Researcher: The target is DNA-directed RNA polymerase III subunit RPC8, from Oomycota.

Target sequence: MFVLTRISDVIPVAPELFDADYTQVLIEEIDRKYANKVIADVGLCITLYDFVSIGDAFVHPSDGTSHSQVEFRLVVFRPFVGEVLKGRIVSCTEEHIRVSMDFVQDIIIPSYALQTPSYFDTAERLWVWKYSEGQEKFYMDLHEEIRFRVTNINFTRVTKTAKGIQATTTEATDKAEKEVSAGDMRQSLARRRSSSVDLSDNDPTPSAIHILGTIDEDGLGLSSWWTS

Starting minibinder: HKSGKVKITIEEVVFENMTFEEAMQLRDILKRIYKFIFKYLLKDEFDPEDIDKEDYEEFREAVKEYEEMFGGDPGEFLDAFIKRR

Here is the predicted structure of the unmutated complex.
């Protein structure tokens, strides 16, 4: 499911961008910093929804960057165990089916979580569900839409810096202290990192979200199986 | 309070039954709406005669897409956002 998430942060703006509309630049900087990034224990950030407040700009003497304390809300993908999701099959192996959902590609349905009885067809290299006493065969074709129930969710730390990939950690990034007498202190630790995704040489990109699912239920599996 | 820290609070507002495709559409809609609001409506010296016709049509189209997605008038959303500045 998707939720609104309120964030209070200090957003720096490089001096070369000062000639633009400052609020427009803040939107672009927030998008750069958060979009398609995972905040540990929160979820996958999709987009800025709105601003709650935009503080006065302050120019940092050491490098001339402008800093604004902003409070804003993001649309965040925050799945939960037991949720039914939809994705597309992108690969099959004898051990699992891999599913993709736009910005979430580390979704695994293990072979033991497929409909029973199912088998791997070695000629087609696809999983097959033997429906109704094994007389009908339903192939789990690539690129088909698949409905699955989430059984496990992990936020994974990735420290693989040699490839330029940075994982979101659970520790907050230390910024200038700008919280004033606002009475609401929430100890919510979030990691903000520029995402460095190394896609060269088809190496698998480590995922900040790993989802396990099952389709071994009526109404789950390929969407085409349940339409008249 | 915590000095220099990012503070995060999950709101009670949830987008029930929203798909990733709809979330991407919402992202595009909101970017187009905010572009117009910040370019024209929130400037200290707003002048309606300065509004570019193509910018206005893009904004109206984005508002219409928002209404279609949520099945309602976005007026309360836009009014609250504009009043908050």
């Amino acid at each position: 499911m998707f939720v609104l998430t309120r964030i209070s942060d200090v957003i720096p703006v490089a001096p070369e961008l000062f000639d633009a509309d400052y609020t427009q630049v803040l939107i672009e900087e927030i998008d750069r910093k958060y979009a398609n990034k995972v905040i540990a224990d929160v979820g996958l950030c999709i987009t800025l929804y709105d601003f709650v407040s935009i503080g006065d700009a302050f120019v940092h003497p050491s490098d001339g960057t402008s800093h604004s304390q902003v409070e804003f809300r993001l649309v965040v993908f925050r799945p939960f165990v037991g949720e039914v999701l939809k994705g597309r099959i992108v690969s099959c192996t004898e051990e699992h089916i891999r599913v993709s959902m736009d910005f979430v590609q580390d979704i695994i349905i293990p072979s033991y979580a497929l409909q029973t009885p199912s088998y791997f067809d070695t000629a087609e290299r696809l999983w097959v569900w033997k429906y109704s006493e094994g007389q009908e065969k339903f192939y789990m074709d690539l690129h088909e839409e698949i409905r699955f129930r989430v059984t496990n969710i992990n936020f994974t730390r990735v420290t693989k810096t040699a490839k330029g990939i940075q994982a979101t950690t659970t520790e907050a990034t230390d910024k200038a202290e700008k919280e004033v007498s606002a009475g609401d202190m929430r100890q919510s630790l979030a990691r903000r990192r520029s995402s460095s995704v190394d896609l060269s040489d088809n190496d698998p990109t480590p995922s900040a979200i790993h989802i396990l699912g099952t389709i071994d239920e009526d109404g789950l599996g390929l969407s085409s199986w349940w339409t008249s | 309070h915590k000095s220099g820290k990012v503070k995060i609070t999950i709101e009670e507002v949830v987008f029930e039954n929203m798909t990733f495709e709809e979330a991407m559409q919402l992202r595009d809609i909101l970017k187009r709406i905010y572009k117009f609001i910040f370019k024209y409506l929130l400037k200290d010296e707003f002048d309606p005669e300065d509004i570019d016709k193509e910018d206005y049509e893009e904004f109206r189209e984005a508002v219409k897409e928002y209404e279609e997605m949520f099945g309602g008038d976005p007026g309360e959303f836009l009014d609250a956002f504009i009043k908050r500045r």

Modeller: Every structure and effect here comes from a model's prediction of the interface, not from measurement.

Researcher: Can you tell me whether the binder mutations Phe15→Met and Arg27→Leu damage the interface?

Modeller: Yes, predicted binding suffers badly. Binder Phe15, in a loop, pairs its backbone with target Phe2 and nestles against target Phe2, Val3, Leu4, Tyr49 and Val75. Binder Arg27, in helix 1, forms a salt bridge with target Asp31. The mutant cannot be placed reliably on the target, perhaps through losing the ring, the charge or both. The starting design remains the incumbent, the best so far.

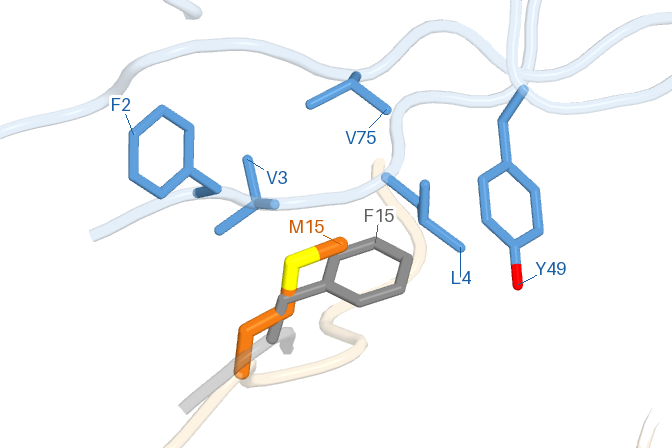
Binder Phe15→Met, with the old side chain gray, the new one orange, and target Phe2, Val3, Leu4, Tyr49 and Val75 blue. These views use one predicted model apiece and draw its polar contacts as dashes; the text goes by what most predictions agree on, which may be fewer bonds.

Researcher: Glu11→Gln with Phe20→Trp: keep or toss, binding-wise?

Modeller: Either. Predicted binding is about the same, so the incumbent stays. At binder loop position 11, neutral glutamine loses the salt bridge to target Arg6 and the backbone hydrogen bond to target Leu4. In helix 1, the tryptophan still lies against target Phe2, Phe77 and Met101 and adds a hydrogen bond to target Asp102. The binder shifts, and gains may offset losses.

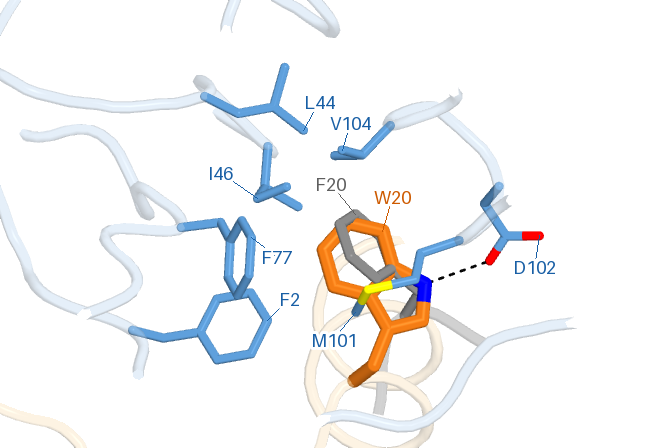
Binder Phe20→Trp among target Phe2, Ile46, Phe77, Met101 and Asp102.

Researcher: Do Ser3→Pro and Phe20→Met make this a better binder?

Modeller: No, it is predicted to be much the same, and neither is carried forward. Binder loop position 3 has no lasting target contact either way. The methionine keeps the ring's partners except target Phe103, suggesting that this patch accepts various large hydrophobic side chains.

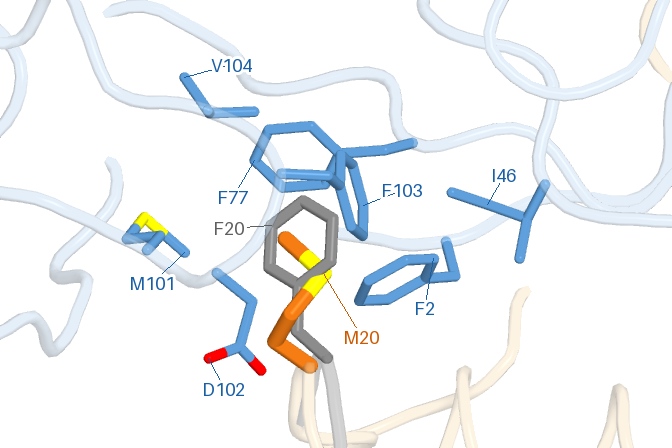
Binder Phe20→Met among target Phe2, Phe77, Met101, Asp102 and Phe103.

Researcher: Do Val13→Leu and Phe15→Leu favour binding or disfavour it?

Modeller: They disfavour it in the prediction, so the incumbent stands. Both original loop residues make backbone hydrogen bonds, binder Val13 with target Leu4 and binder Phe15 with target Phe2. With the leucines, no dependable binding arrangement emerges. Both positions stay hydrophobic, so shape probably matters in at least one.

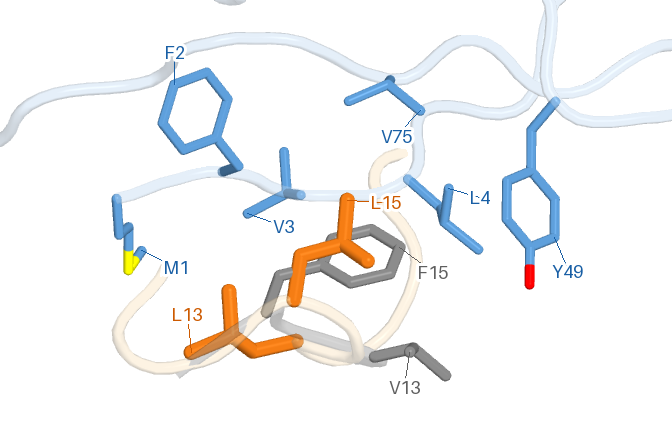
Binder Val13→Leu and Phe15→Leu beside target Phe2, Val3, Leu4, Tyr49 and Val75.

Researcher: Would Tyr34→His with Tyr66→Phe damage the interface?

Modeller: No, the pair is predicted to benefit binding, and both enter the incumbent. In helix 1, binder His34 keeps the hydrogen bond to the backbone of target Tyr49. As the pose shifts, it rests against target Leu48 and Tyr49 instead of Ile27. Binder position 66, in helix 2, only grazes target Tyr49 before and after. The smaller ring at 34 may fit better, but this step cannot separate the mutations.

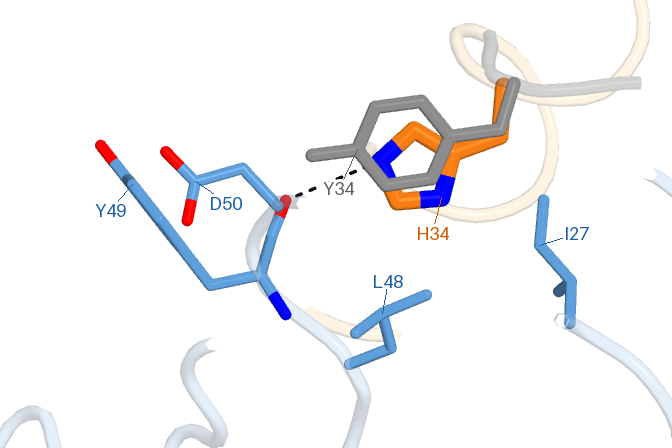
Binder Tyr34→His near target Ile27, Leu48, Tyr49 and Asp50.

Researcher: Glu12→Phe with Phe38→Leu: keep or toss?

Modeller: Toss; modelled binding worsens. Binder loop position 12 finds no regular partner with either residue. In helix 1, the leucine retains target Thr23 and Ile27 but trades target Phe51 for Gln24, and the binder moves. The cost could come from the lost aromatic contact or from leaving a greasy ring unpartnered at 12.

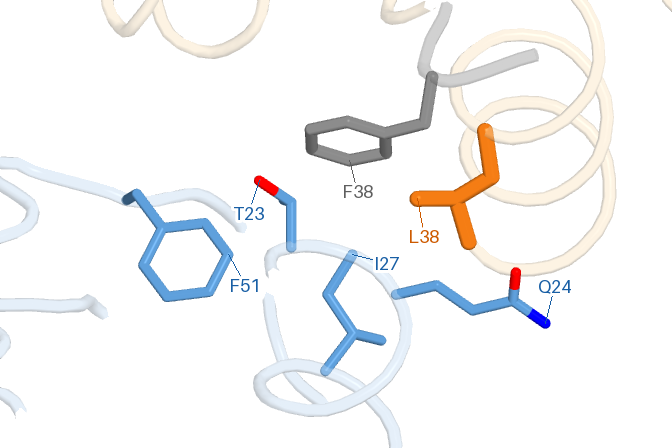
Binder Phe38→Leu near target Thr23, Gln24, Ile27 and Phe51.

Researcher: Do Glu11→Arg and Phe77→Ser make a better binder?

Modeller: No, a worse one by prediction, so both are dropped. Binder Arg11 puts a positive charge beside target Arg6, where glutamate has a salt bridge, and loses the backbone bond to target Leu4. In helix 3, the small binder Ser77 loses the contact with target Tyr49. Repulsion and lost packing could each contribute.

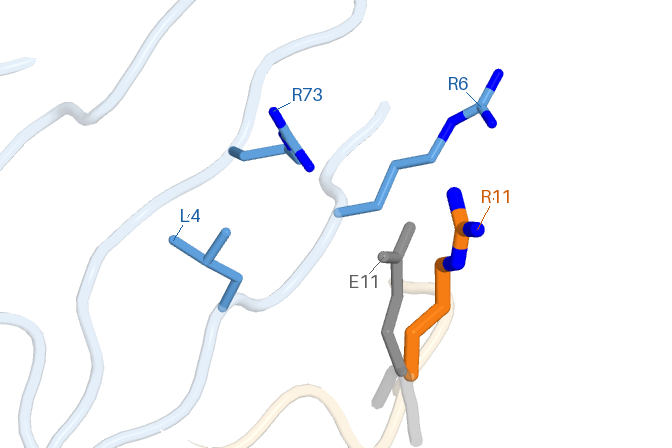
Binder Glu11→Arg beside target Leu4, Arg6 and Arg73.

Researcher: Do Leu30→Met and Phe77→Trp favour binding or disfavour it?

Modeller: They disfavour predicted binding, and the incumbent stays. Binder positions 30, in helix 1, and 77 both still touch target Tyr49, and the tryptophan even adds a hydrogen bond to it. However, the pose shifts and binder Met24 loses target Ile46. Longer or bulkier side chains may crowd this spot.

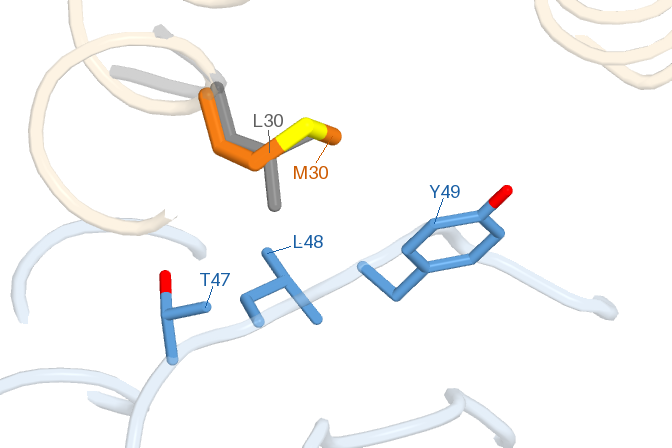
Binder Leu30→Met beside target Thr47, Leu48 and Tyr49.

Researcher: Can you tell me whether Thr9→Glu and Arg84→Met harm the interface?

Modeller: They don't; binding is expected to benefit, and both are carried forward. Binder position 9, in the strand, keeps its backbone hydrogen bond with target Arg6. In helix 3, binder Arg84 only brushes target Asp50 and Phe51, whereas methionine settles against target Phe51, Val52 and Ser53. An uncharged side chain may suit that partly hydrophobic strand, though the glutamate could also contribute.

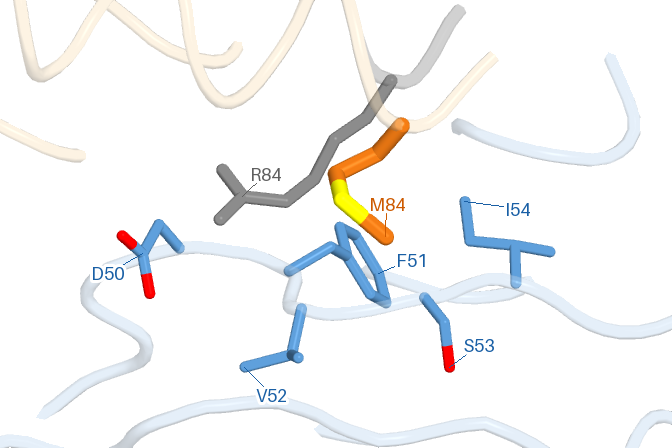
Binder Arg84→Met along target Asp50 to Ile54.

Researcher: Lys5→Leu with Phe38→Thr: keep or toss, binding-wise?

Modeller: Keep both; computed binding improves. Binder loop position 5 only skims the target either way. Binder Thr38 gives up target Ile27 and Phe51, keeps target Thr23, and hydrogen-bonds to target Gln24, as phenylalanine's ring cannot. Binder His34 now reaches target Ile27, and binder Leu42 meets target Thr23, so the compact residue may let its neighbours approach. Neither mutation is tested alone.

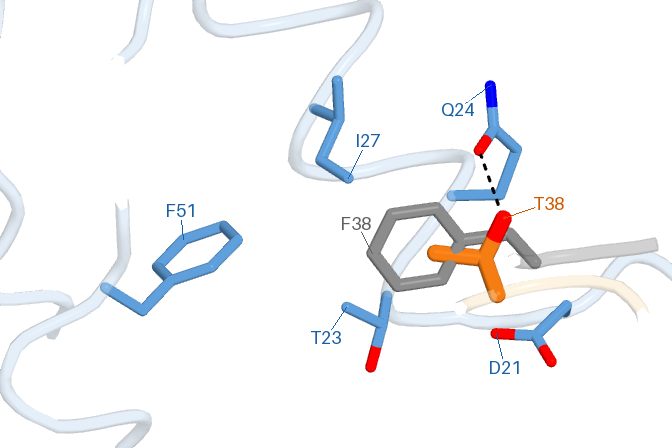
Binder Phe38→Thr near target Thr23, Gln24, Ile27 and Phe51.

Researcher: Do His1→Phe, Met24→Trp and Met84→Ala make this a better binder?

Modeller: Yes, according to the prediction, and all three join the incumbent. The binder's first residue, previously unengaged, now lies against target Phe58, His60 and His67. In helix 1, the broad ring of binder Trp24 covers target Asn36 as well as Ile46 and Phe103. Binder Ala84 touches target Phe51, Val52 and Ser53 and gains a backbone hydrogen bond with target Ile54, perhaps because it is small. In the shifted pose, binder Arg27 bonds to target Asp31 and the backbone of target Ile46. The credit cannot be divided.

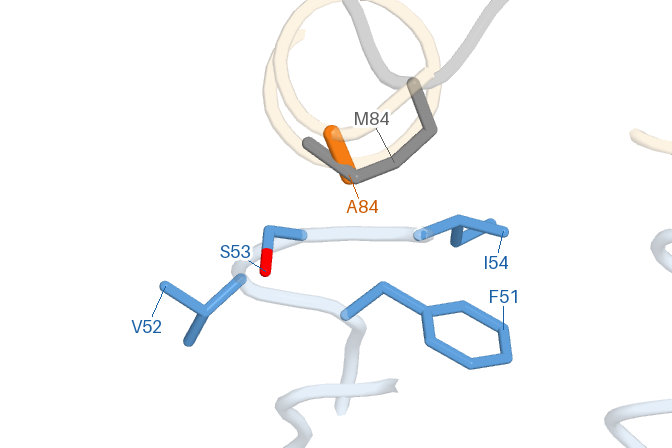
Binder Met84→Ala along target Phe51, Val52, Ser53 and Ile54.

Researcher: Do Thr38→Val, Phe77→Met and Phe81→Met favour binding or disfavour it?

Modeller: Neither, the prediction suggests, so the incumbent is unchanged. Binder Val38 loses the hydrogen bond to target Gln24 but keeps the packing and adds target Asp21. In helix 3, binder Met77 retains target Tyr49 and Asp50, while binder Met81 holds target Asp50 and Phe51 but loses Thr23 and Ile27. The hydroxyl and both rings appear dispensable in this combination.

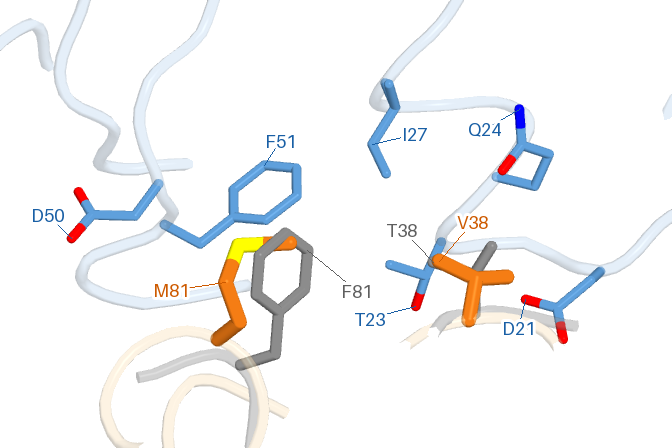
Binder Thr38→Val and Phe81→Met near target Asp21, Thr23, Gln24, Ile27, Asp50 and Phe51.

Researcher: Would Lys35→Gln with Phe66→Val damage the interface?

Modeller: Yes, binding is expected to suffer, so neither stays. Before and after, binder position 35, in helix 1, hardly reaches target Gln24, and position 66 hardly reaches target Tyr49. Those contacts don't explain the result. The effect may be indirect, since binder His34 loses packing against target Tyr49 and binder Phe77 loses target Asp50.

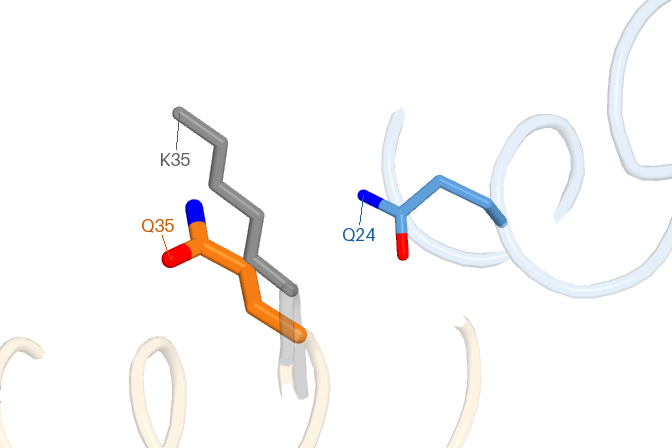
Binder Lys35→Gln near target Gln24.

Researcher: Arg27→Tyr with Leu30→Gln: keep or toss?

Modeller: Toss; predicted binding worsens sharply, leaving no trustworthy placement of the binder. Tyrosine cannot reproduce binder Arg27's salt bridge with target Asp31, and glutamine puts a polar group where binder Leu30 leans on target Tyr49. Either change could unseat helix 1.

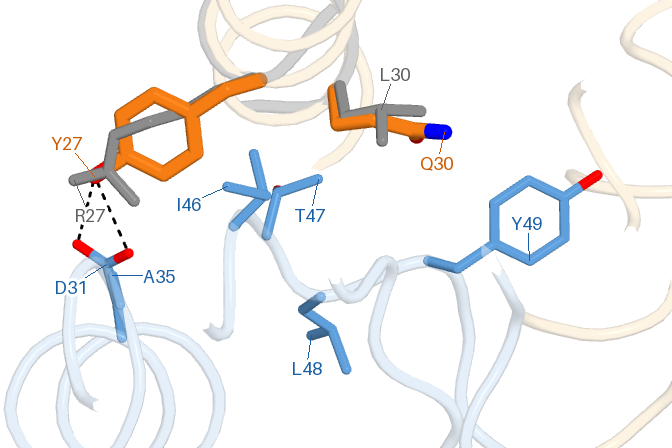
Binder Arg27→Tyr and Leu30→Gln beside target Asp31, Ile46, Thr47 and Tyr49.

Researcher: Do Ile10→Gln, Thr38→Ser and Arg85→Trp make a better binder?

Modeller: No, the model predicts a worse one, and the incumbent holds. In the strand, binder Gln10 hydrogen-bonds to target Arg78 but loses isoleucine's packing against target Val3 and Val42. Binder Ser38 keeps its hydrogen bond to target Gln24 but packs less. At the binder's end, tryptophan loses arginine's faint contact with target Thr23 and Ile54. The new polar bond may not repay the lost packing.

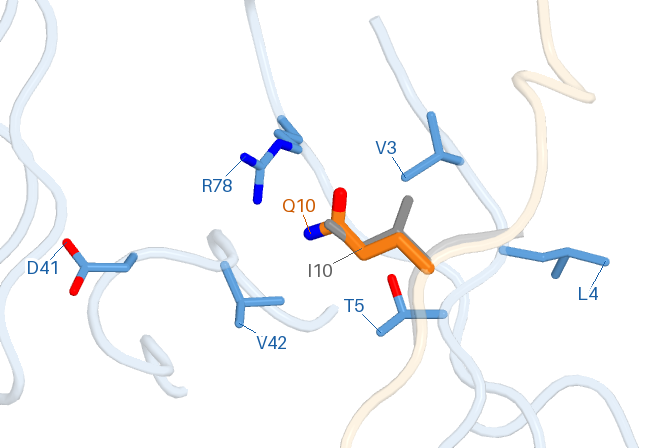
Binder Ile10→Gln among target Val3, Val42 and Arg78.

Researcher: Do Val14→Ile, Phe15→Met and Arg27→Leu favour binding or disfavour it?

Modeller: They strongly disfavour modelled binding and are discarded. Binder Val14, in the loop, touches target Met1 in the incumbent, but the mutant yields no credible complex to inspect. The other two mutations repeat the first step, suggesting that the gains since then cannot cover for removing both the ring and the charge.

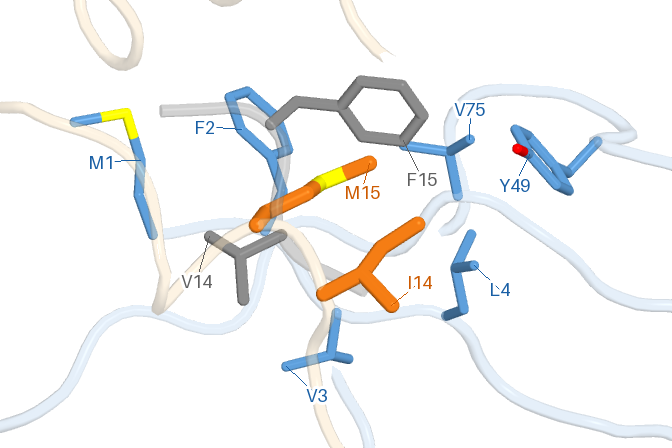
Binder Val14→Ile and Phe15→Met beside target Met1, Phe2, Leu4, Tyr49 and Val75.

Researcher: Can you tell me whether Val6→Ala, Glu9→Asn and Trp24→Leu damage the interface?

Modeller: Yes, predicted binding suffers, so the incumbent remains. Binder loop position 6 still touches target Asp9, and binder position 9 keeps its backbone bond to target Arg6. Binder Leu24 retains target Phe103 but loses Asn36 and Ile46, while binder Ile10, Val14 and Leu26 also lose contacts. Reduced coverage at 24 is a plausible cause, though not an isolated one.

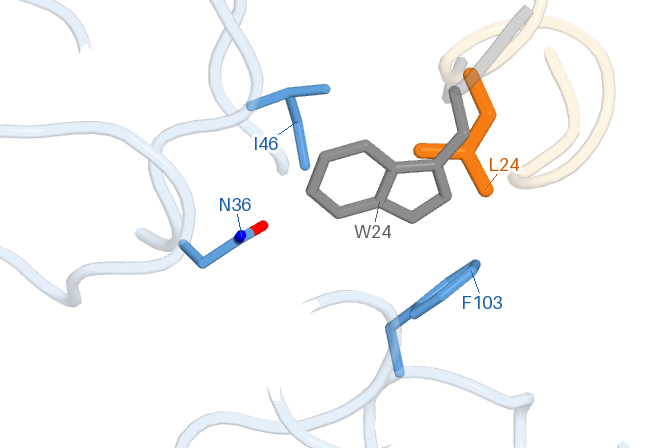
Binder Trp24→Leu near target Asn36, Ile46 and Phe103.

Researcher: Which design is best overall?

Modeller: The incumbent, predicted to bind far better than the start. It carries His1→Phe, Lys5→Leu, Thr9→Glu, Met24→Trp, Tyr34→His, Phe38→Thr, Tyr66→Phe and Arg84→Ala.

Final sequence: FKSGLVKIEIEEVVFENMTFEEAWQLRDILKRIHKFITKYLLKDEFDPEDIDKEDYEEFREAVKEFEEMFGGDPGEFLDAFIKAR

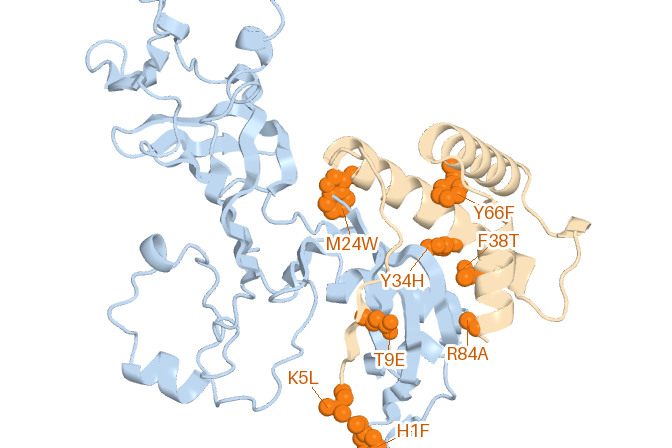
The whole final complex, with the target pale blue, the binder pale orange and side chains that differ from the start as orange spheres.

Researcher: What does this target want from a binder?

Modeller: The mutations come in groups, so preferences at single positions are inferences. The predictions favour a binder strand and loop that pair backbones with target Phe2, Leu4, Arg6 and Ser8. That stretch carries a hydrophobic residue at 10, an acid at 11 facing target Arg6 and Arg73, and phenylalanine at 15.

On binder helix 1, they favour a large hydrophobic residue at 20, tryptophan at 24, arginine at 27 for target Asp31, and leucine at 30 and histidine at 34 around target Tyr49. Position 38 suits a compact, branched threonine or valine. Elsewhere on the binder, they favour an aromatic ring at 1, phenylalanine or methionine at 77 and 81, and a small residue at 84 beside the target strand.

The predictions argue against a positive charge facing target Arg6, polar replacements at binder positions 10, 30 and 77, and extra bulk against target Tyr49. Above all, they favour preserving binder Phe15 and Arg27, since every variant that changes either loses a reliable predicted fit.